# A nanobody against a large polyvalent protein associated domain-containing protein

The starting design is a 126-residue nanobody (VHH) that sits across a strand and the neighboring helices of its target, a large polyvalent protein associated domain-containing protein.

Target sequence: MERYTYEITFTRLDGQPDEIQQHTSEELARECFRLFDEPDSAEMYSKIEFSRHDWETGMDEILETMTF

Starting nanobody: EVQLLESGGGLVQAGDSLRLSCAASGRILLILVLGWFRQAPGKEREFVAAIATLTDDTYYADSVKGRFTISRDNAKNTVYLQMNSLKPEDTAIYYCAASLNNLGGLILPESNYNYWGQGTQVTVSS

Modelled complex:
Amino acid sequence: MERYTYEITFTRLDGQPDEIQQHTSEELARECFRLFDEPDSAEMYSKIEFSRHDWETGMDEILETMTF
Amino acid sequence: EVQLLESGGGLVQAGDSLRLSCAASGRILLILVLGWFRQAPGKEREFVAAIATLTDDTYYADSVKGRFTISRDNAKNTVYLQMNSLKPEDTAIYYCAASLNNLGGLILPESNYNYWGQGTQVTVSS
């Protein structure tokens, strides 16, 4: 059972619900997060947030954020 | 939004090969897993194969191991299912599906797939 999961949360400009990716690997999640540092993201999202969920404590920690 | 479109289905004889394609469009960078499911008449939809988009790790149902191969094109927007040594029991509608979850080393349950294609019919006659 994994202690941590890593989420990338996409806040949409069109007011639709957030899109959320879930990963078990911090390294792959960070690599994926950085792929969205490109001009098309600003046309679709106001924010993309990379966070870690700790299943032992129930706490979330924001690791990085892109705002547009 | 992600859209998935399957193609390549048809009628073949037992022992033949067939390759299915699934073209993904839209925000494909969101996709972490691409998979194939199939549903035979009167049965529940079952997992066939999947590929993780960041690592190209592949996963297969026991019933197709050694006969089917999942792969992606160089542009990473199309996934293929190469089906060799086809049997009548492979007859089904085959669905392409995409997930925003990559839970490392696990075959994702059907409920974890966020986007689905319309399906393509594969019929294998004896």

All structures are modelled, and each effect on binding is a computed judgment of the predicted interface, not a measurement. Numbering is sequential along each chain, with no antibody scheme, and residues are the binder's unless marked as the target's.

CDR3 runs along the target strand, pairing backbone to backbone through L100 with target Q22 and through N102 with target Q22 and T24. In CDR1, L29 and L30 cover target F36, L30 also reaches target F10, and L32 rests on target Q21 and H23. R27 forms a salt bridge with target E38. From CDR2, T55 meets target L28 on a helix.

## CDR1, CDR3 and the target strand

Mutant L30M/L100N/N102Y is predicted to bind worse than the starting design. The backbone hydrogen bonds survive and Y102 reaches target L28, but M30 trades target F36 for target E19, and N100 loses target I20. Giving up these hydrophobic contacts is a plausible cost, although the mutations cannot be separated. The starting design remains the parent sequence.

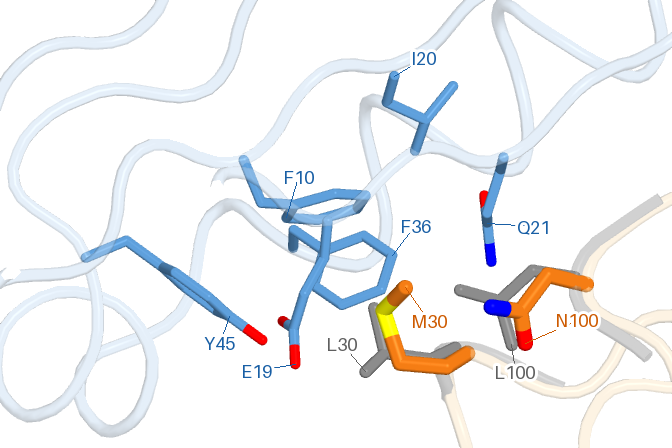
L30M and L100N near target F10, I20, Q21 and F36, with old side chains gray, new ones orange and target residues blue. Each close-up shows one of several predicted models, with close polar atoms joined by dashes; the discussion ignores those that don't recur across predictions.

With L103P/Y115P, predicted affinity falls sharply. In the parent sequence L103 lies against target T24 and Y115 grazes target E19; the mutant has no reliable placement. Proline restricts the backbone and removes its amide hydrogen, so either mutation could distort CDR3.

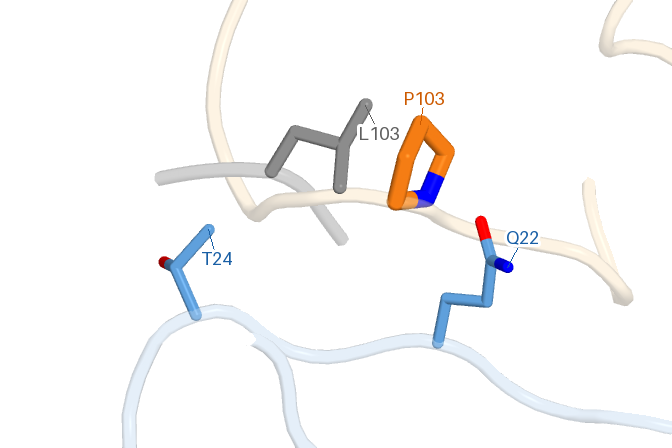
L103P beside target Q22 and T24, overlaid on the parent pose.

R27S/L29E/N102F scores far below the parent sequence. Its position on the target is uncertain, so only the old contacts offer clues. Serine cannot reproduce the salt bridge from R27 to target E38, and E29 puts a charge where leucine covered target F36, probably a poor match for an aromatic surface.

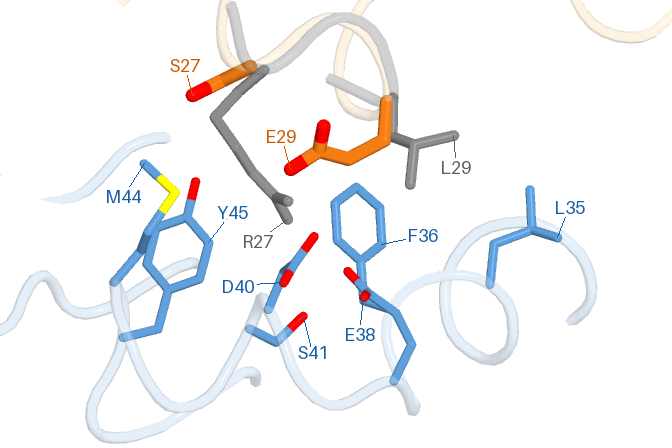
R27S and L29E overlaid on the parent pose, near target F36, E38 and M44.

## Around target T24 and L28

T55N/Y115V is predicted to be deleterious. N55 only brushes target L28, which T55 sat against, and L54 moves into contact with that leucine. V115 loses the faint contact with target E19. The more polar asparagine may suit target L28 less well, though losing the tyrosine could also matter.

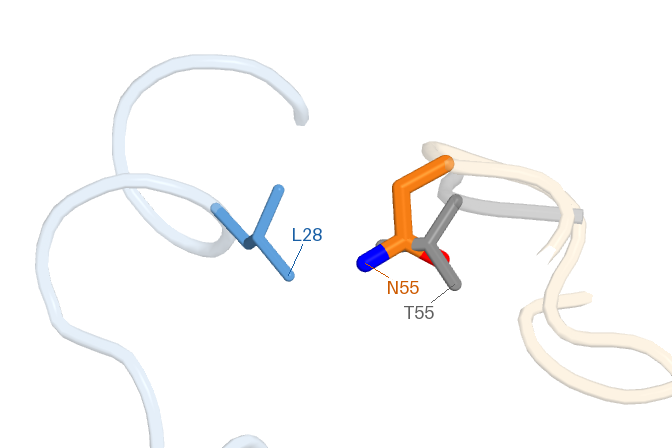
T55N beside target L28.

Predicted binding is improved by N102H/G104T/S111G. H102 keeps the backbone pairing and adds a backbone hydrogen bond to target T24. T104 also hydrogen bonds to that residue, which glycine scarcely reached, while position 111 makes no lasting contact before or after. Elsewhere, L54 meets target L28 and R27 forms a salt bridge with target E19, near the like charge of target R12. Firmer anchoring at target T24 is a likely explanation. All three mutations enter the parent sequence.

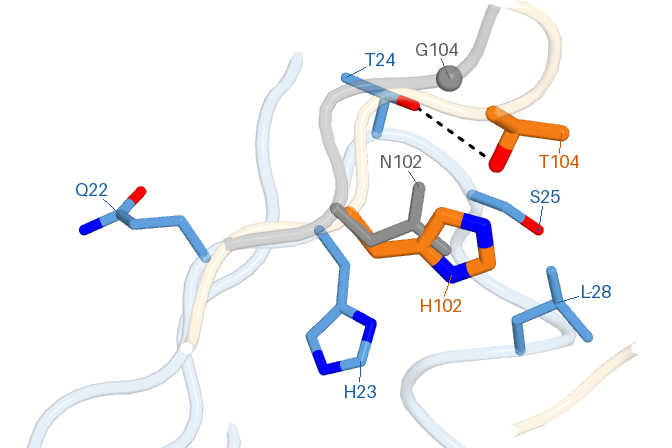
N102H and G104T with target Q22, H23, T24, S25 and L28.

## The strand and its flanks

L32E alone is predicted to be strongly deleterious. Leucine lay across target Q21 and H23, and with glutamate no dependable complex emerges. The likely reason is that a carboxylate is costly to shield from water in a site that a nonpolar side chain fills well.

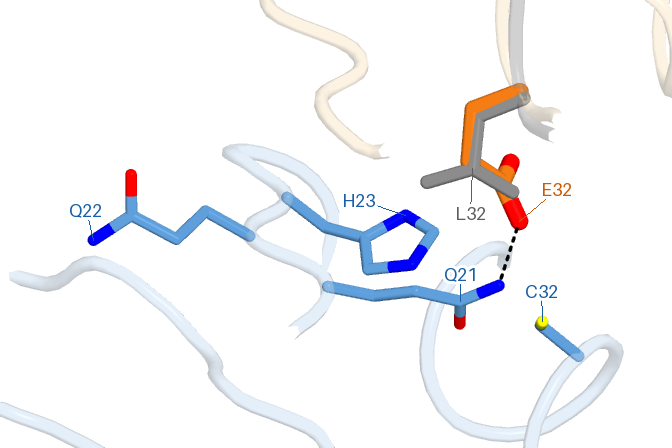
L32E with target Q21, Q22, H23 and C32.

Predicted affinity falls steeply for R27M/H102L/L103H, and the binding mode becomes uncertain. In this parent sequence R27 forms salt bridges with target D14 and E19, which methionine cannot make. The mutant also replaces the histidine bonded to target T24 and the lightly engaged L103. Lost polar interactions may be responsible, but no mutation is isolated.

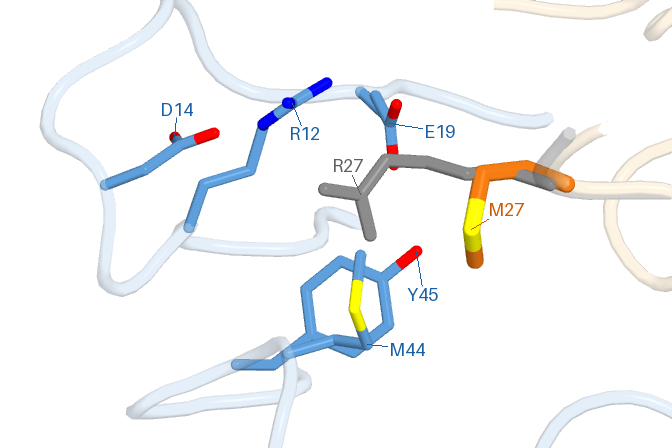
R27M among target R12, D14, E19, M44 and Y45.

T55M/L100Y is predicted to bind far worse. M55 still meets target L28. Y100 retains target Q21 and the backbone pairing but loses target I20, while N101 comes away from target Q22 and E1 loses its hydrogen bond to target E19. The ring may be too bulky to sit comfortably along the strand.

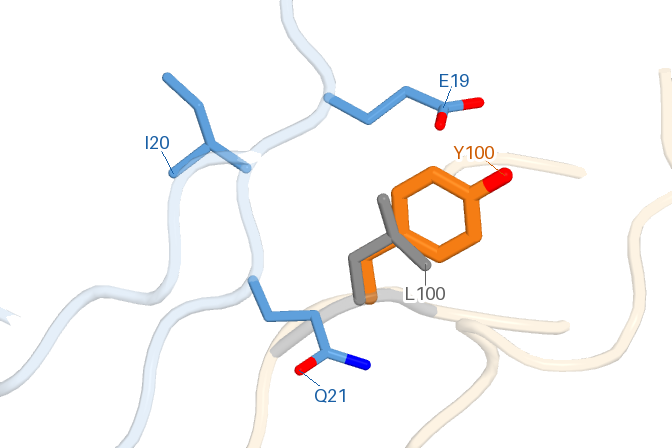
L100Y beside target E19, I20 and Q21.

The reversion H102N scores below the parent sequence. Asparagine preserves the pairing with target Q22 and T24, but the additional backbone hydrogen bond to target T24 disappears, as does the bond from E1 to target E19. This isolates a contribution from H102, which is retained, and suggests that its side chain helps seat the loop.

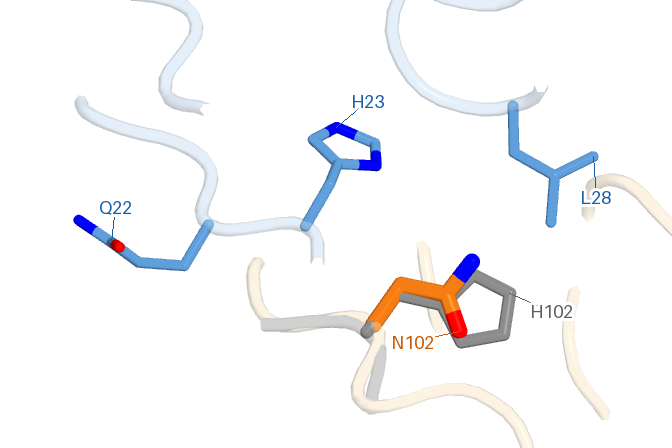
H102N with target Q22, H23 and L28.

For L30S/L32I/N101D, predicted binding is greatly reduced, and the nanobody finds no convincing position. Serine removes most of the nonpolar surface that met target F10, isoleucine changes the shape presented to target Q21 and H23, and aspartate adds a charge beside target Q22. Any of these could contribute.

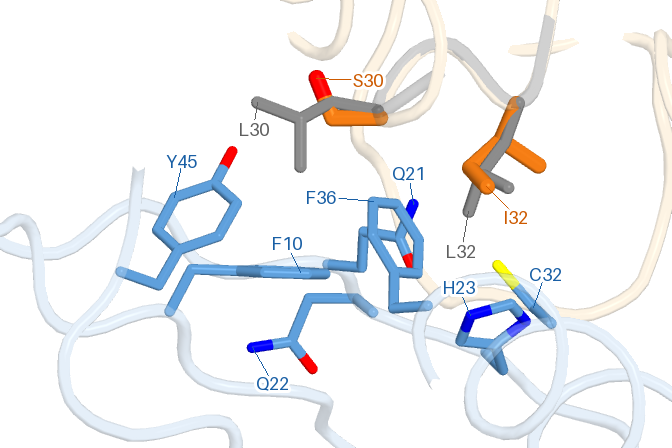
L30S and L32I overlaid on the parent pose, near target F10, Q21, H23 and F36.

L54I/L100Y scores far below the parent sequence. I54 keeps target C32 but loses target L28, and Y100 again gives up target I20. Tyrosine now accompanies a large drop with different partner mutations, which points toward position 100 without proving it responsible.

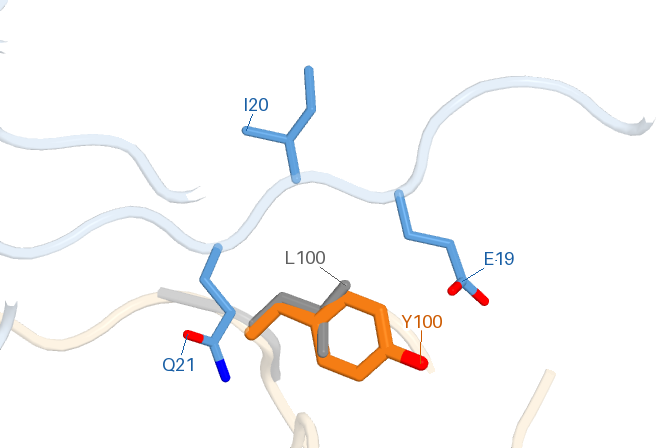
L100Y with target E19, I20 and Q21.

## Target F36, M44 and Y45, and the T24 loop

Predicted binding is essentially unchanged with L29F/T55V/L103A. F29 extends from target F36 to target M44 and Y45, V55 stays on target L28, and A103 skims target T24 as leucine did. Meanwhile E1 loses its bond to target E19 and N101 leaves target Q22. Gains and losses may cancel, and the mutations are not carried forward.

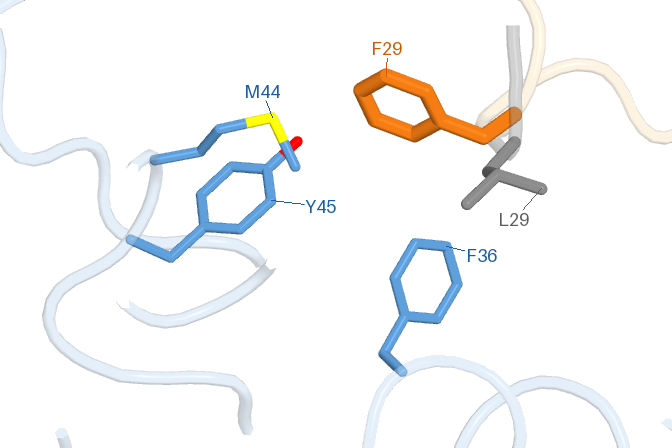
L29F facing target F36, M44 and Y45.

L29A/T104H is predicted to bind better. A29 still touches target F36. H104 keeps the backbone hydrogen bond to target T24 and exchanges threonine's other bond there for contact with target S25 and L28. R27 also settles against target R12 and E19. The wider reach of the imidazole ring is a plausible source of the gain, though neither mutation is tested alone. Both join the parent sequence.

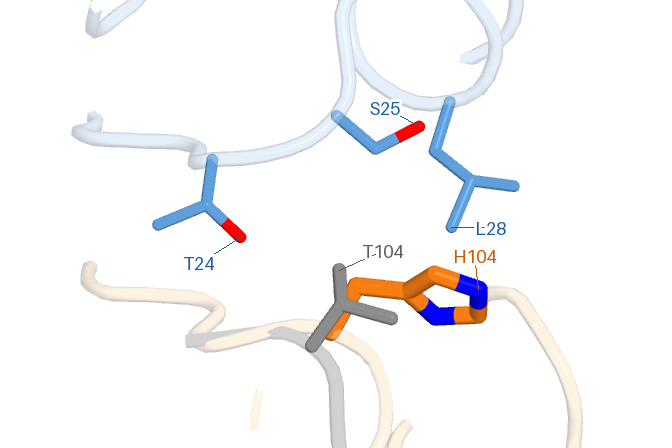
T104H beside target T24, S25 and L28.

Predicted affinity rises with A29W. Where alanine reached only target F36, tryptophan covers target F36 and M44 and hydrogen bonds to target Y45, although L30 loses its own contact with target F36. Indole combines a broad nonpolar face with an NH donor, which appears to suit a hydrophobic patch edged by tyrosine. W29 is carried forward.

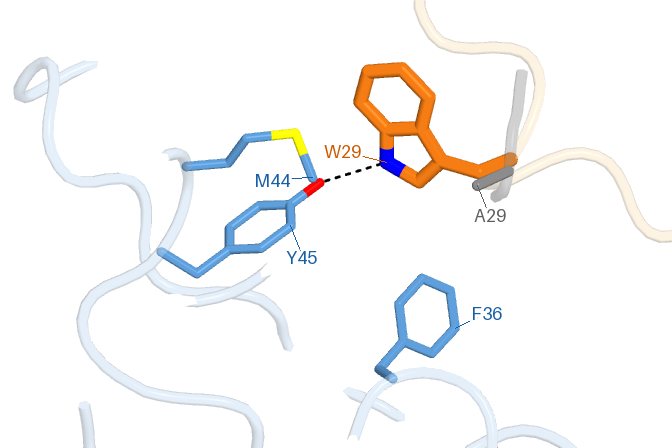
A29W with target F36, M44 and Y45.

W29V is predicted to be deleterious. Valine keeps target F36, and L30 regains it, but the contacts with target M44 and Y45 vanish. Hydrophobicity alone seems insufficient to match tryptophan's reach and hydrogen bond, and the parent sequence keeps W29.

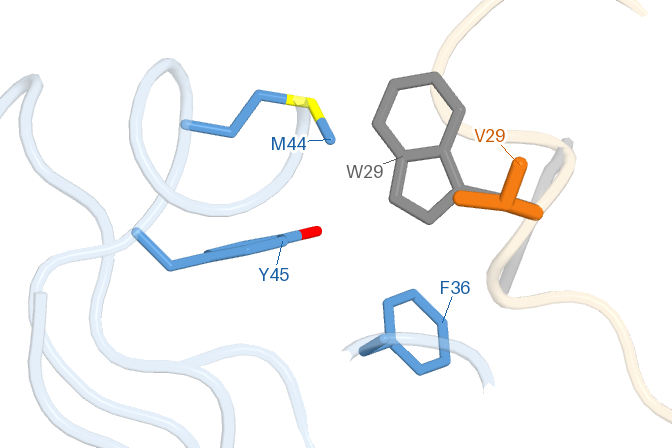
W29V facing target F36, M44 and Y45.

## Positions 29, 30 and 100 and their neighbors

L30F/L100V/N101V is predicted to bind much worse. F30 keeps leucine's contacts and also presses against target Q21 and Y45. V100 holds the backbone pairing but no longer rests on target Q21, while V101 stays against target Q22. Crowding at position 30 or the shorter reach at 100 may outweigh the added contacts.

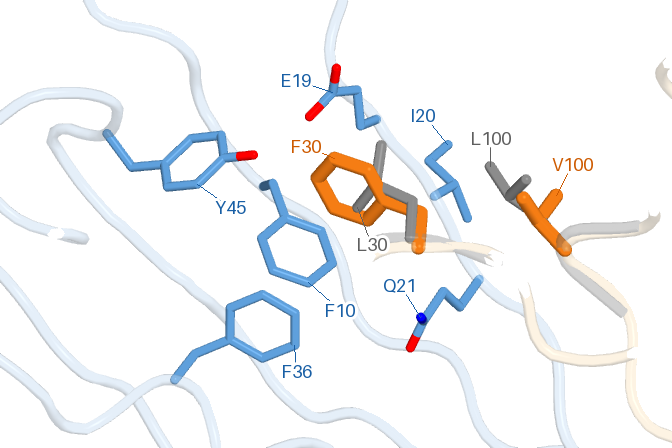
L30F and L100V among target F10, E19, I20, Q21 and Y45.

With L30F/L32T/L103V, predicted binding is sharply reduced and no trustworthy placement remains. The replaced leucines met target F10 and E19, target Q21 and H23, and target T24, respectively. A smaller, more polar residue at 32 fits the sensitivity seen with L32E, but the other mutations may share the cost.

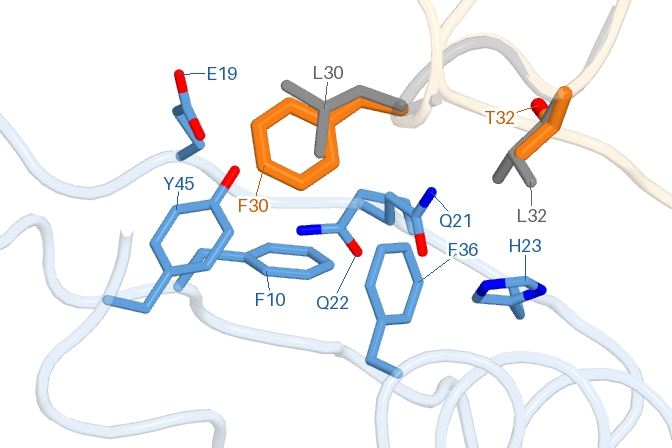
L30F and L32T overlaid on the parent pose, near target F10, E19, Q21 and H23.

L30I is predicted to be neutral. Isoleucine makes the same contacts with target F10 and E19 and the same backbone hydrogen bond to target Q21. The site apparently tolerates different branching in an aliphatic side chain of equal size. The parent sequence retains L30.

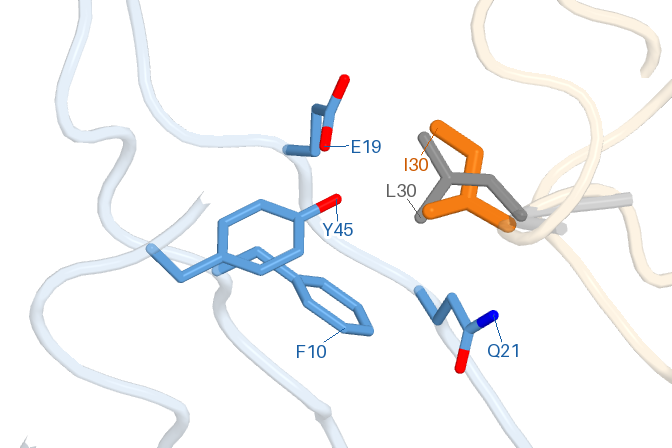
L30I with target F10, E19, Q21 and Y45.

W29L/L100F scores below the parent sequence. L29 touches target F36 but loses target M44 and the bond to target Y45. F100 keeps the contacts of L100, while E1 loses a salt bridge with target R12. The resemblance to W29V suggests that removing the indole is costly, though an effect of F100 cannot be excluded.

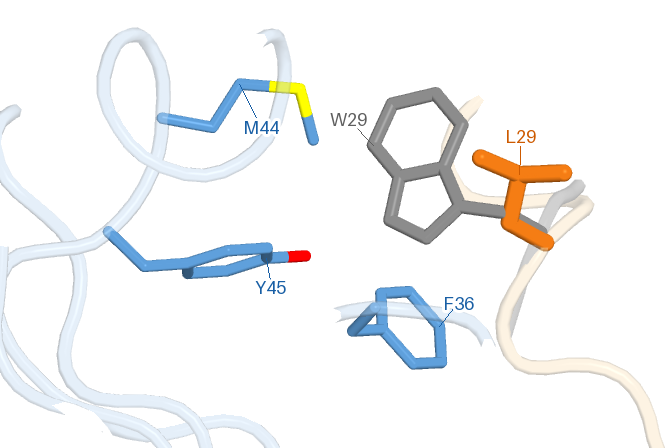
W29L beside target F36, M44 and Y45.

## The whole interface

The best design is the parent sequence established by A29W. It carries L29W/N102H/G104H/S111G relative to the start, has a confidently modelled interface and is predicted to bind far better than the starting design.

Final nanobody: EVQLLESGGGLVQAGDSLRLSCAASGRIWLILVLGWFRQAPGKEREFVAAIATLTDDTYYADSVKGRFTISRDNAKNTVYLQMNSLKPEDTAIYYCAASLNHLHGLILPEGNYNYWGQGTQVTVSS

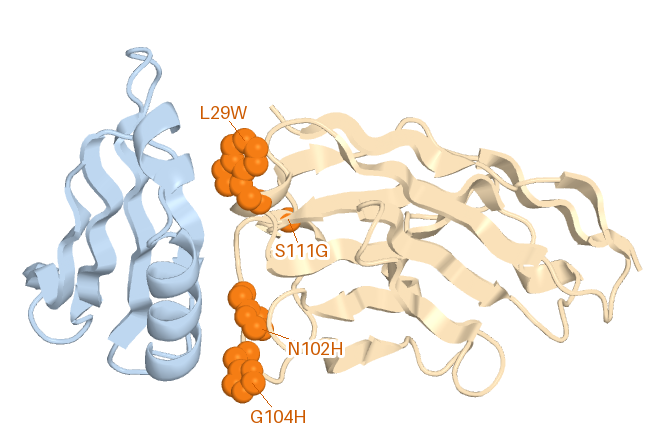
The final complex, with the target pale blue, the binder pale orange and side chains that differ from the start as orange spheres.

The predictions favor a binder that pairs its CDR3 backbone with target Q22 and T24 and covers the nonpolar surfaces alongside. Histidine is preferred over asparagine at 102, where it brings extra hydrogen bonding to target T24. Histidine at 104 extends the interface to target S25 and L28, although its benefit is seen only alongside another mutation. G111 has no demonstrated role. At 29 the favored residue is tryptophan, large enough to span target F36 and M44 and able to bond to target Y45.

Around these positions, the predictions favor medium aliphatic side chains: leucine or isoleucine at 30 against target F10, and leucine at 32 and 100 against target Q21. Arginine at 27 offers a partner for the target's acidic residues, though it is never varied alone.

The clearest things to avoid are a negative charge at 32 and a small replacement for W29. Combined mutations also argue, less directly, against tyrosine or shorter side chains at 100, serine or phenylalanine at 30, glutamate at 29, and prolines at 103 and 115.